# Side-chain substitutions in a minibinder against RNA 2',3'-cyclic phosphodiesterase

A patch that mixes greasy and charged side chains poses a double problem: a binder must cover the nonpolar surface while accommodating polar groups that are already comfortable in water. This site on the RNA 2',3'-cyclic phosphodiesterase from Rhodobacterales was such a patch, formed mainly by a helix and neighbouring strands, with leucines and methionines lying among acidic and basic residues.

Target sequence: MRSFVAIPLTDDAARALAAVQRRLDVGRRVPRDNLHLTLAFLGDQPEETLGTLHEELLRIHCEPFAISLSGLGQHGRAVHLAVPETPPLTDLHDRINRAVNRAGISLPRRRFRPHVTIIRLKSGTRLRRLRGEVAGFRYENMPVDHFALFASTLHPEGARYECLMDYPLTASRDFAGS

Starting binder, 74 residues: RAEELRRRIEALRQQIREVARQIIQVRRAIRASEGSSGEVRRALEERLAALQEENQRLWIEAMRAVRELKRVLQ

A model of the two together, with the target as the first chain:
């Protein structure tokens, strides 16, 4: 099953990005329900391996935090917003990658470059208009209170995602004070 | 048929979420029992093992439902 671990966007952030997509009016827009920050791309994995990963992800205990979206850019065919690295985000990413390794999934080593893809372009397209109209777009302090494991299916009209499980982030006070 | 499967998947996710909540609570209790009698700790560890078995059963069932939904939507 083709799968990935990600932070889905809040409804409010997704609405803000939908406005950016409309102003750009290019390529294939990522649907609001599909907007996310990928933490680990797993590729095609056996369902039993994903079950083991699920058990490892349940062990992750991180406090809720916030992320910001800024810096419109392009990487290949993907138009994206950057997400500044912060210690909480990097810690969650590292914990998820360790859980992935403990589940027996070997991923290529890659530098973590957190971002949210908003548009997919046809090959060879370069986006001069991005600078003029939306260059200063920022969305500050999107709350992150969970992450999720998704299955993906490729369709001619775009990828479809199915949430396999959500994993809440909980304040340390709940564990220390209980 | 697809709507029925989506409802089933959501119900299974809710059950898995509840079992996960109980696992977290039992793990907290095990940590809190580090000075306690061995009987209390063993009972908590047995409950944890039972919850982990239930979690695994629900996961397999959820994965079957997701696979069937993908088949129906093709």
């Amino acid at each position: 099953m083709r799968s990935f671990v990600a932070i889905p966007l809040t409804d409010d952030a997704a609405r803000a990005l939908a406005a950016v997509q409309r102003r750009l009016d290019v390529g294939r827009r990522v649907p609001r329900d599909n907007l996310h920050l990928t933490l680990a791309f797993l590729g095609d994995q056996p369902e039993e391996t994903l079950g083991t990963l699920h058990e490892e992800l349940l062990r992750i205990h991180c406090e809720p935090f916030a992320i910001s979206l800024s810096g419109l850019g392009q990487h290949g065919r993907a138009v994206h917003l950057a997400v500044p690295e912060t210690p909480p985000l990097t810690d969650l990413h590292d914990r998820i990658n360790r859980a992935v390794n403990r589940a027996g999934i070997s991923l290529p080593r890659r530098r973590f470059r957190p971002h949210v893809t908003i548009i997919r372009l046809k090959s060879g397209t370069r986006l001069r208009r991005l600078r003029g109209e939306v260059a200063g777009f920022r969305y500050e302090n999107m709350p992150v209170d969970h992450f999720a494991l998704f299955a993906s299916t490729l369709h001619p009209e775009g990828a479809r995602y199915e949430c396999l499980m959500d994993y809440p982030l909980t304040a340390s006070r709940d564990f220390a004070g209980s | 048929r697809a709507e029925e499967l989506r409802r089933r998947i959501e119900a299974l996710r809710q059950q898995i979420r509840e079992v996960a909540r109980q696992i977290i609570q039992v793990r907290r209790a095990i940590r809190a029992s580090e000075g306690s009698s061995g009987e209390v700790r063993r009972a908590l560890e047995e409950r944890l093992a039972a919850l982990q078995e239930e979690n695994q059963r629900l996961w397999i069932e959820a994965m079957r439902a997701v696979r069937e939904l993908k088949r129906v939507l093709q």

Every effect on binding reported here came from a computed assessment of a modelled interface, with nothing measured by experiment.

The binder met the site with two helices. On the first, Arg13, Ile16 and Ala20 lay against target Cys163, Met165 and Leu58. On the second, Trp59, Met63 and Val66 covered a surface that included target Met1, Leu50, Leu149 and Leu164. Each step below was made from, and compared with, the parent sequence, meaning the best design up to that point.

## Step 1: R17Q+R28H

R17Q+R28H left predicted binding about the same. On the binder's first helix, Arg17 had formed a salt bridge with target Asp166, whereas the neutral Gln17 rested on target Met165. Binder Arg28 had leaned on target Phe175, and His28 found no lasting partner. Neither arginine seemed essential, although the new contact could have offset a loss. The pair was not kept.

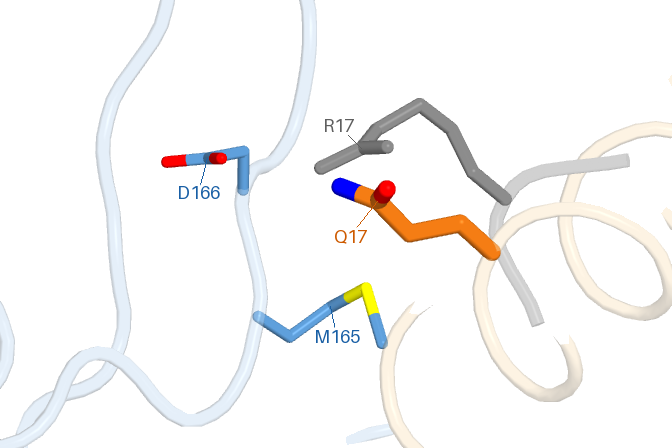
R17Q beside target Met165 and Asp166, with the old side chain in gray, the new one in orange and target residues in blue. The close-ups each come from a single predicted structure, whose polar contacts are dashed; the text follows the consensus of the predictions, so the two can differ.

## Step 2: K70F

With K70F, the design was a better predicted binder. Lys70, on the binder's second helix, had made a hydrogen bond to target Thr153. Phe70 instead spread across the target's strands, touching Ala151, Ser152, Thr153, Arg160 and Glu162. Even polar residues offer carbon surface, and a flat, rigid ring probably covered it better than a flexible lysine could.

Elsewhere, binder Trp59 gained contact with target Leu164 and Met165, and binder Met63 with target Leu50. K70F entered the parent sequence.

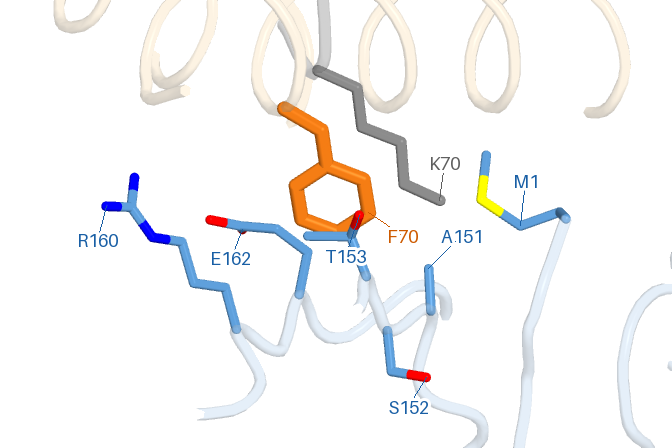
K70F among target Ala151, Ser152, Thr153, Arg160 and Glu162.

## Step 3: Q56L

The Q56L variant was predicted to bind much like its parent. Gln56, on the binder's second helix, had donated a hydrogen bond to the backbone of target Glu48. Leucine cannot make that bond and only grazed the same residue, which suggested that the bond was worth little. Glutamine stayed.

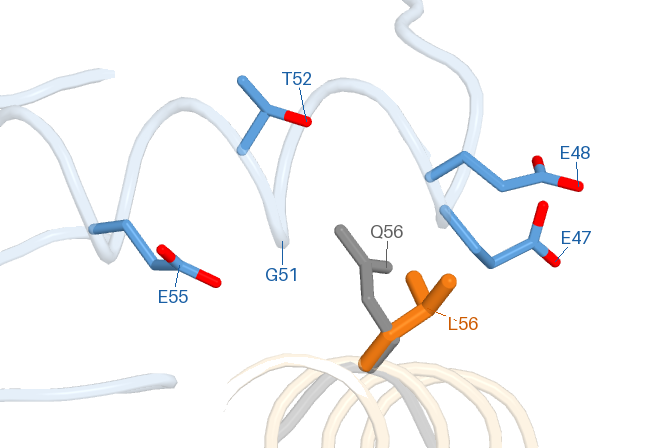
Q56L near target Glu47, Glu48, Gly51, Thr52 and Glu55.

## Step 4: L73T

L73T made no appreciable difference to predicted binding. At the end of the binder's second helix, Leu73 had rested against target Arg160 and shared a backbone hydrogen bond with it. Thr73 kept that bond and replaced the packing with a further hydrogen bond, while binder Arg6 came close to the similarly charged Arg160. The exchange appeared even and was not adopted.

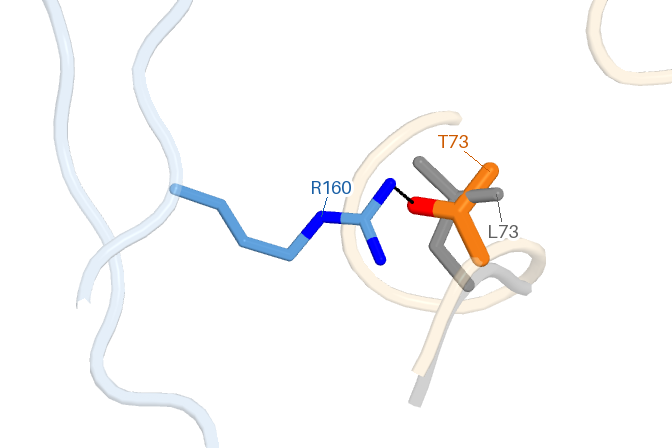
L73T next to target Arg160.

## Step 5: R13N

R13N gave a poorer predicted binder. From the binder's first helix, Arg13 had stretched along target Cys163, Leu164 and Met165 and hydrogen-bonded to the Cys163 backbone. Asn13 bonded to the Leu164 backbone instead, but packed only against Met165. Since a hydrogen bond survived, the loss probably reflected the shorter side chain's reduced coverage of the strand. Arg13 was retained.

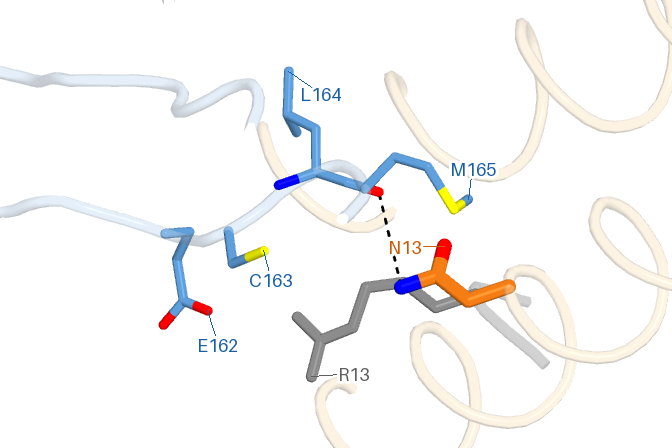
R13N alongside target Glu162, Cys163, Leu164 and Met165.

## Step 6: R17M+R67H

The design carrying R17M+R67H was predicted to bind worse. Binder Met17 still touched target Met165, and His67, on the binder's second helix, still touched target Met1. Gone were the arginines' salt bridges, from position 17 to target Asp166 and from position 67 to target Glu47.

Losing the Asp166 bridge had been tolerated in step 1, which cast suspicion on R67H or on the combined loss. Neither substitution was tested alone, and both were dropped.

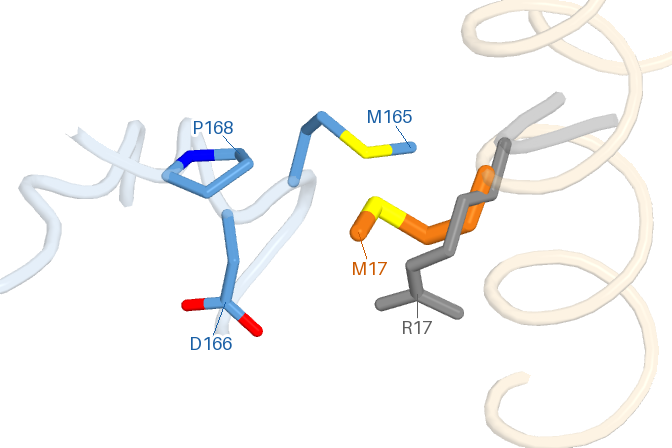
R17M with target Met165, Asp166 and Pro168.

## Step 7: L69E+L73I

Predicted binding held roughly steady with L69E+L73I. Leu69, on the binder's second helix, had lain against target Glu162, and Glu69 put a negative charge beside that acid. Binder Ile73 kept contact with target Arg160 but lost the backbone hydrogen bond. Both changes looked unfavourable, so the contacts did not explain the tolerance. The parent sequence stood.

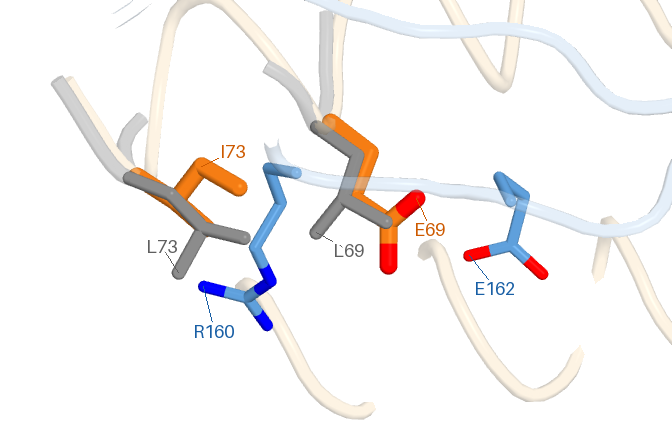
L69E+L73I facing target Arg160 and Glu162.

## Step 8: N55D+W59F

N55D+W59F produced a far better predicted binder. Both positions lay on the binder's second helix, opposite the target helix. Trp59 had contacted target Gly51, His54, Leu149, Leu164 and Met165. The smaller Phe59 gave up Met165, kept the others and reached Leu50. Binder Asp55 preserved the hydrogen bond that Asn55 had made to target His54, though it brought its charge near target Glu55.

Binder Gln56, itself unchanged, now hydrogen-bonded to the target Gly51 backbone and to Glu55, against which it also packed. The smaller ring may have let the helices settle together, and aspartate may have been a stronger partner for the histidine. Their contributions could not be separated, and both joined K70F in the parent sequence.

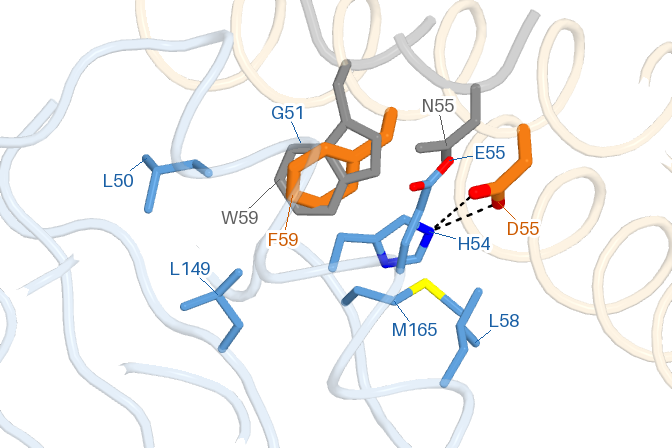
N55D+W59F with target Leu50, Gly51, His54, Glu55, Leu149 and Met165.

## Step 9: R28Y

R28Y was predicted to bind neither better nor worse. In the new parent, binder Arg28 sat near target Arg173. Tyrosine removed this pairing of positive charges but made no stable contact. Any repulsion was probably weak, as it often is when water screens the charges, and Arg28 remained.

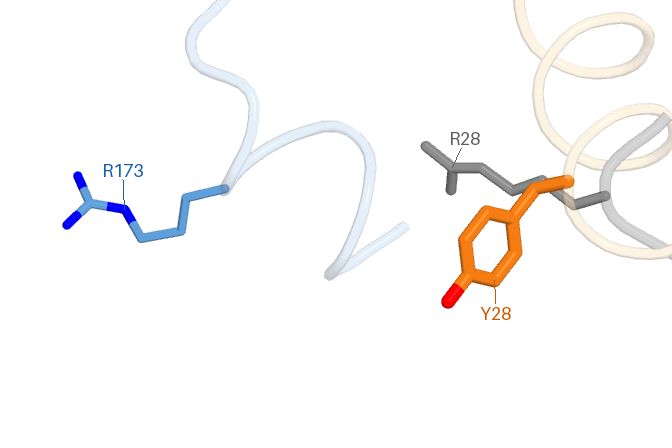
R28Y near target Arg173.

## Step 10: Q25D

Q25D gave a comparable predicted binder. Neither glutamine nor aspartate at this position on the binder's first helix engaged the target consistently, so the added charge presumably had little to act on. It was not carried forward.

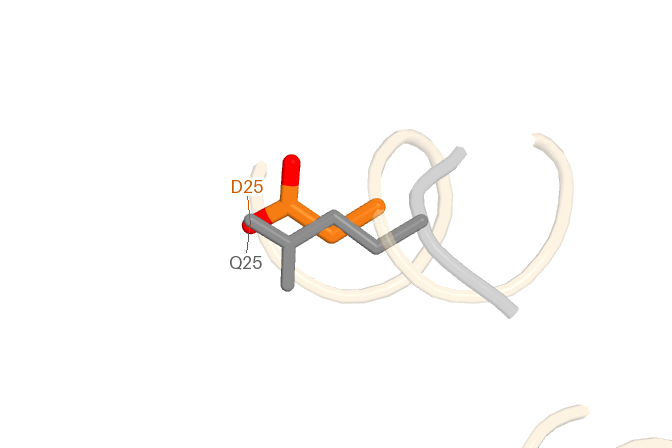
Q25D, with no target residue close enough to be drawn.

## Step 11: R27K

After R27K, predicted binding was essentially unchanged. Arg27, on the binder's first helix, had lain against target Arg59 despite their shared charge. Lys27 kept the charge nearby without the packing. Contacts from binder Arg17 to target Met165 and from binder Phe59 to target Leu164 also lapsed, at no evident cost. The parent kept Arg27.

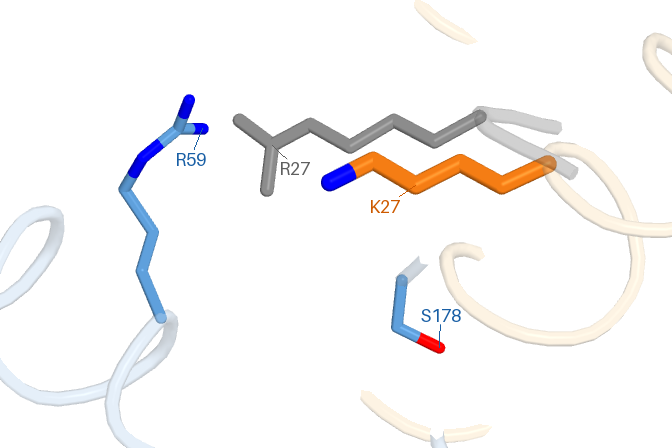
R27K with target Arg59 and Ser178.

## Step 12: Q56R+A62F

Q56R+A62F was predicted to bind far worse. Binder Arg56 still touched target Gly51 and Glu55, and it gained a salt bridge to Glu55 and a hydrogen bond to target Thr52, but the bond to the Gly51 backbone disappeared. Further along the second helix, Phe62 pressed on target Leu164, which Ala62 had only brushed.

Meanwhile binder Arg13 lost its packing against target Cys163 and Leu164, as did binder Arg17 against Met165. Added bulk at either position may have levered the first helix off the strand, outweighing the local gains. The pair was discarded.

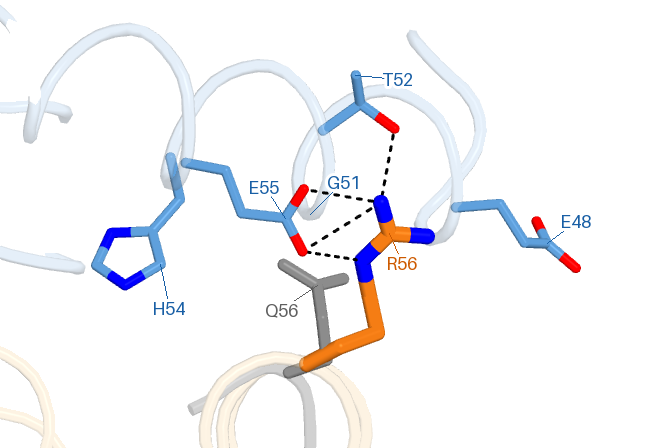
Q56R opposite target Glu48, Gly51, Thr52, His54 and Glu55.

## Step 13: L73V

As a predicted binder, L73V was on a par with the parent. By this stage binder Leu73 only skimmed target Arg160, and valine did the same. New contacts from binder Arg28 to target Ser178 and from binder Gln74 to target Thr153 brought no clear benefit, so leucine stayed.

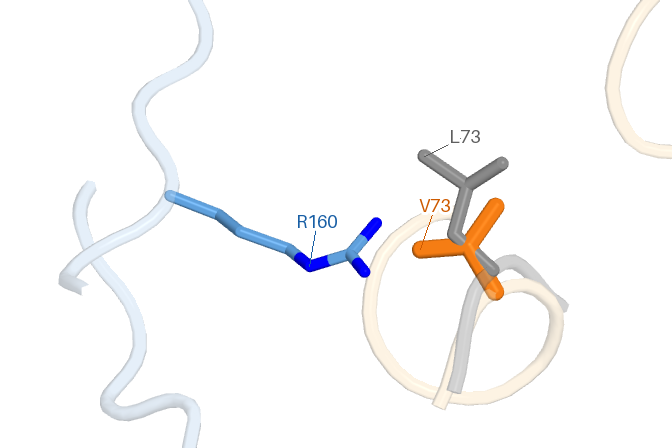
L73V beside target Arg160.

## Step 14: R64Y

R64Y had little effect on predicted binding. Arg64, on the binder's second helix, had both packed against target Glu47 and formed a salt bridge with it, while Tyr64 hardly reached it. Binder Arg67 also paired with Glu47 in the parent, which may have made Arg64 dispensable. The tyrosine was not kept.

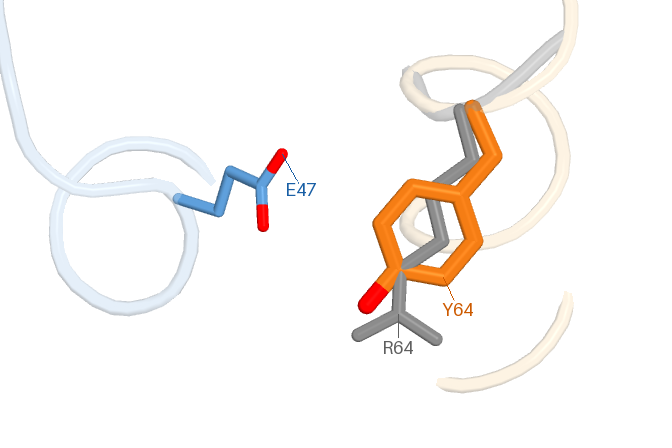
R64Y next to target Glu47.

## Step 15: L73M

The L73M design was predicted to bind about as well as its parent. Binder Met73 turned leucine's glancing touch on target Arg160 into fuller packing and a backbone hydrogen bond. Taken with the threonine, isoleucine and valine variants, this suggested that contacts at the helix tip mattered little. Leu73 remained.

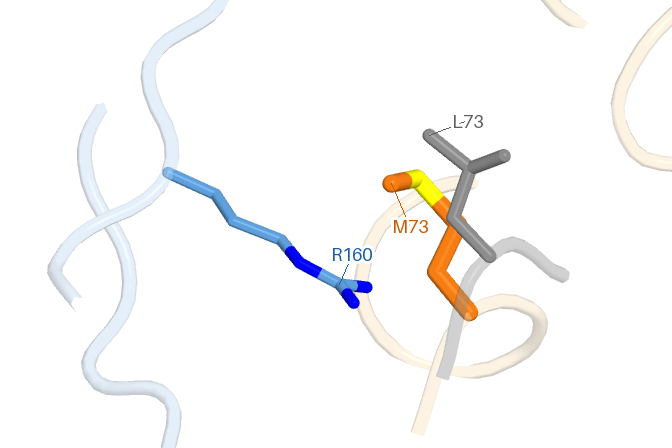
L73M near target Arg160.

## Step 16: R28K

R28K left the prediction where it was. Binder Lys28 avoided arginine's close approach to target Arg173 but, like histidine and tyrosine before it, held no persistent contact. The position appeared peripheral, and the parent sequence was unchanged.

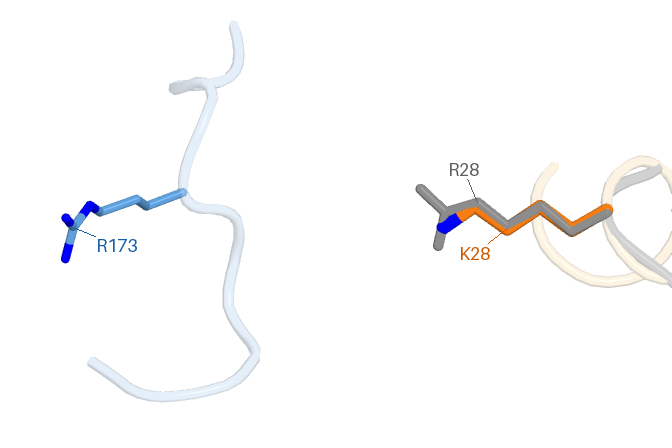
R28K with target Arg173.

## The resulting design

The best design carried N55D+W59F+K70F. It was predicted to bind far better than the starting binder, and its interface was modelled with confidence.

Final sequence: RAEELRRRIEALRQQIREVARQIIQVRRAIRASEGSSGEVRRALEERLAALQEEDQRLFIEAMRAVRELFRVLQ

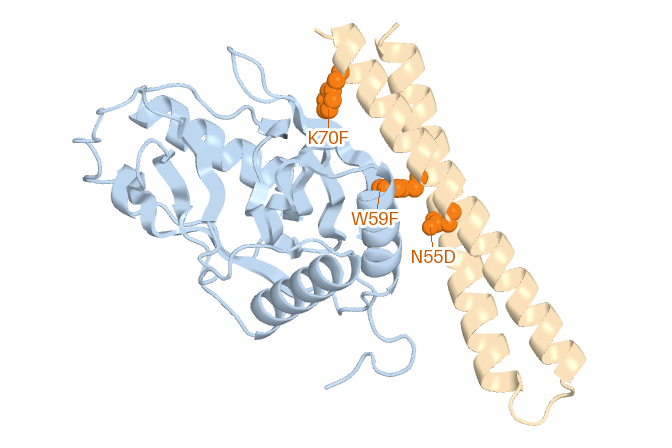
The whole final complex, with the target in pale blue, the binder in pale orange and the side chains changed by N55D+W59F+K70F as orange spheres.

## What this target wants from a binder

The predictions favoured an aromatic ring at binder position 70, lying across the target strands around Thr153 and Arg160. Against the target helix they favoured Phe59 together with Asp55, a combination in which Gln56 bonded to target Gly51 and Glu55. At binder position 13, a long arginine running along target Cys163 to Met165 was preferred to a short amide. Binder Ile16, Ala20, Met63 and Val66 supplied further nonpolar contact, though they were never varied.

The predictions argued against shortening Arg13 to asparagine, removing the salt bridges of Arg17 and Arg67 together, or enlarging positions 56 and 62 together. They were largely indifferent to the substitutions tried at binder positions 25, 27, 28, 64, 69 and 73. Overall, they favoured side chains that fitted the target's helix and strands while leaving both binder helices seated.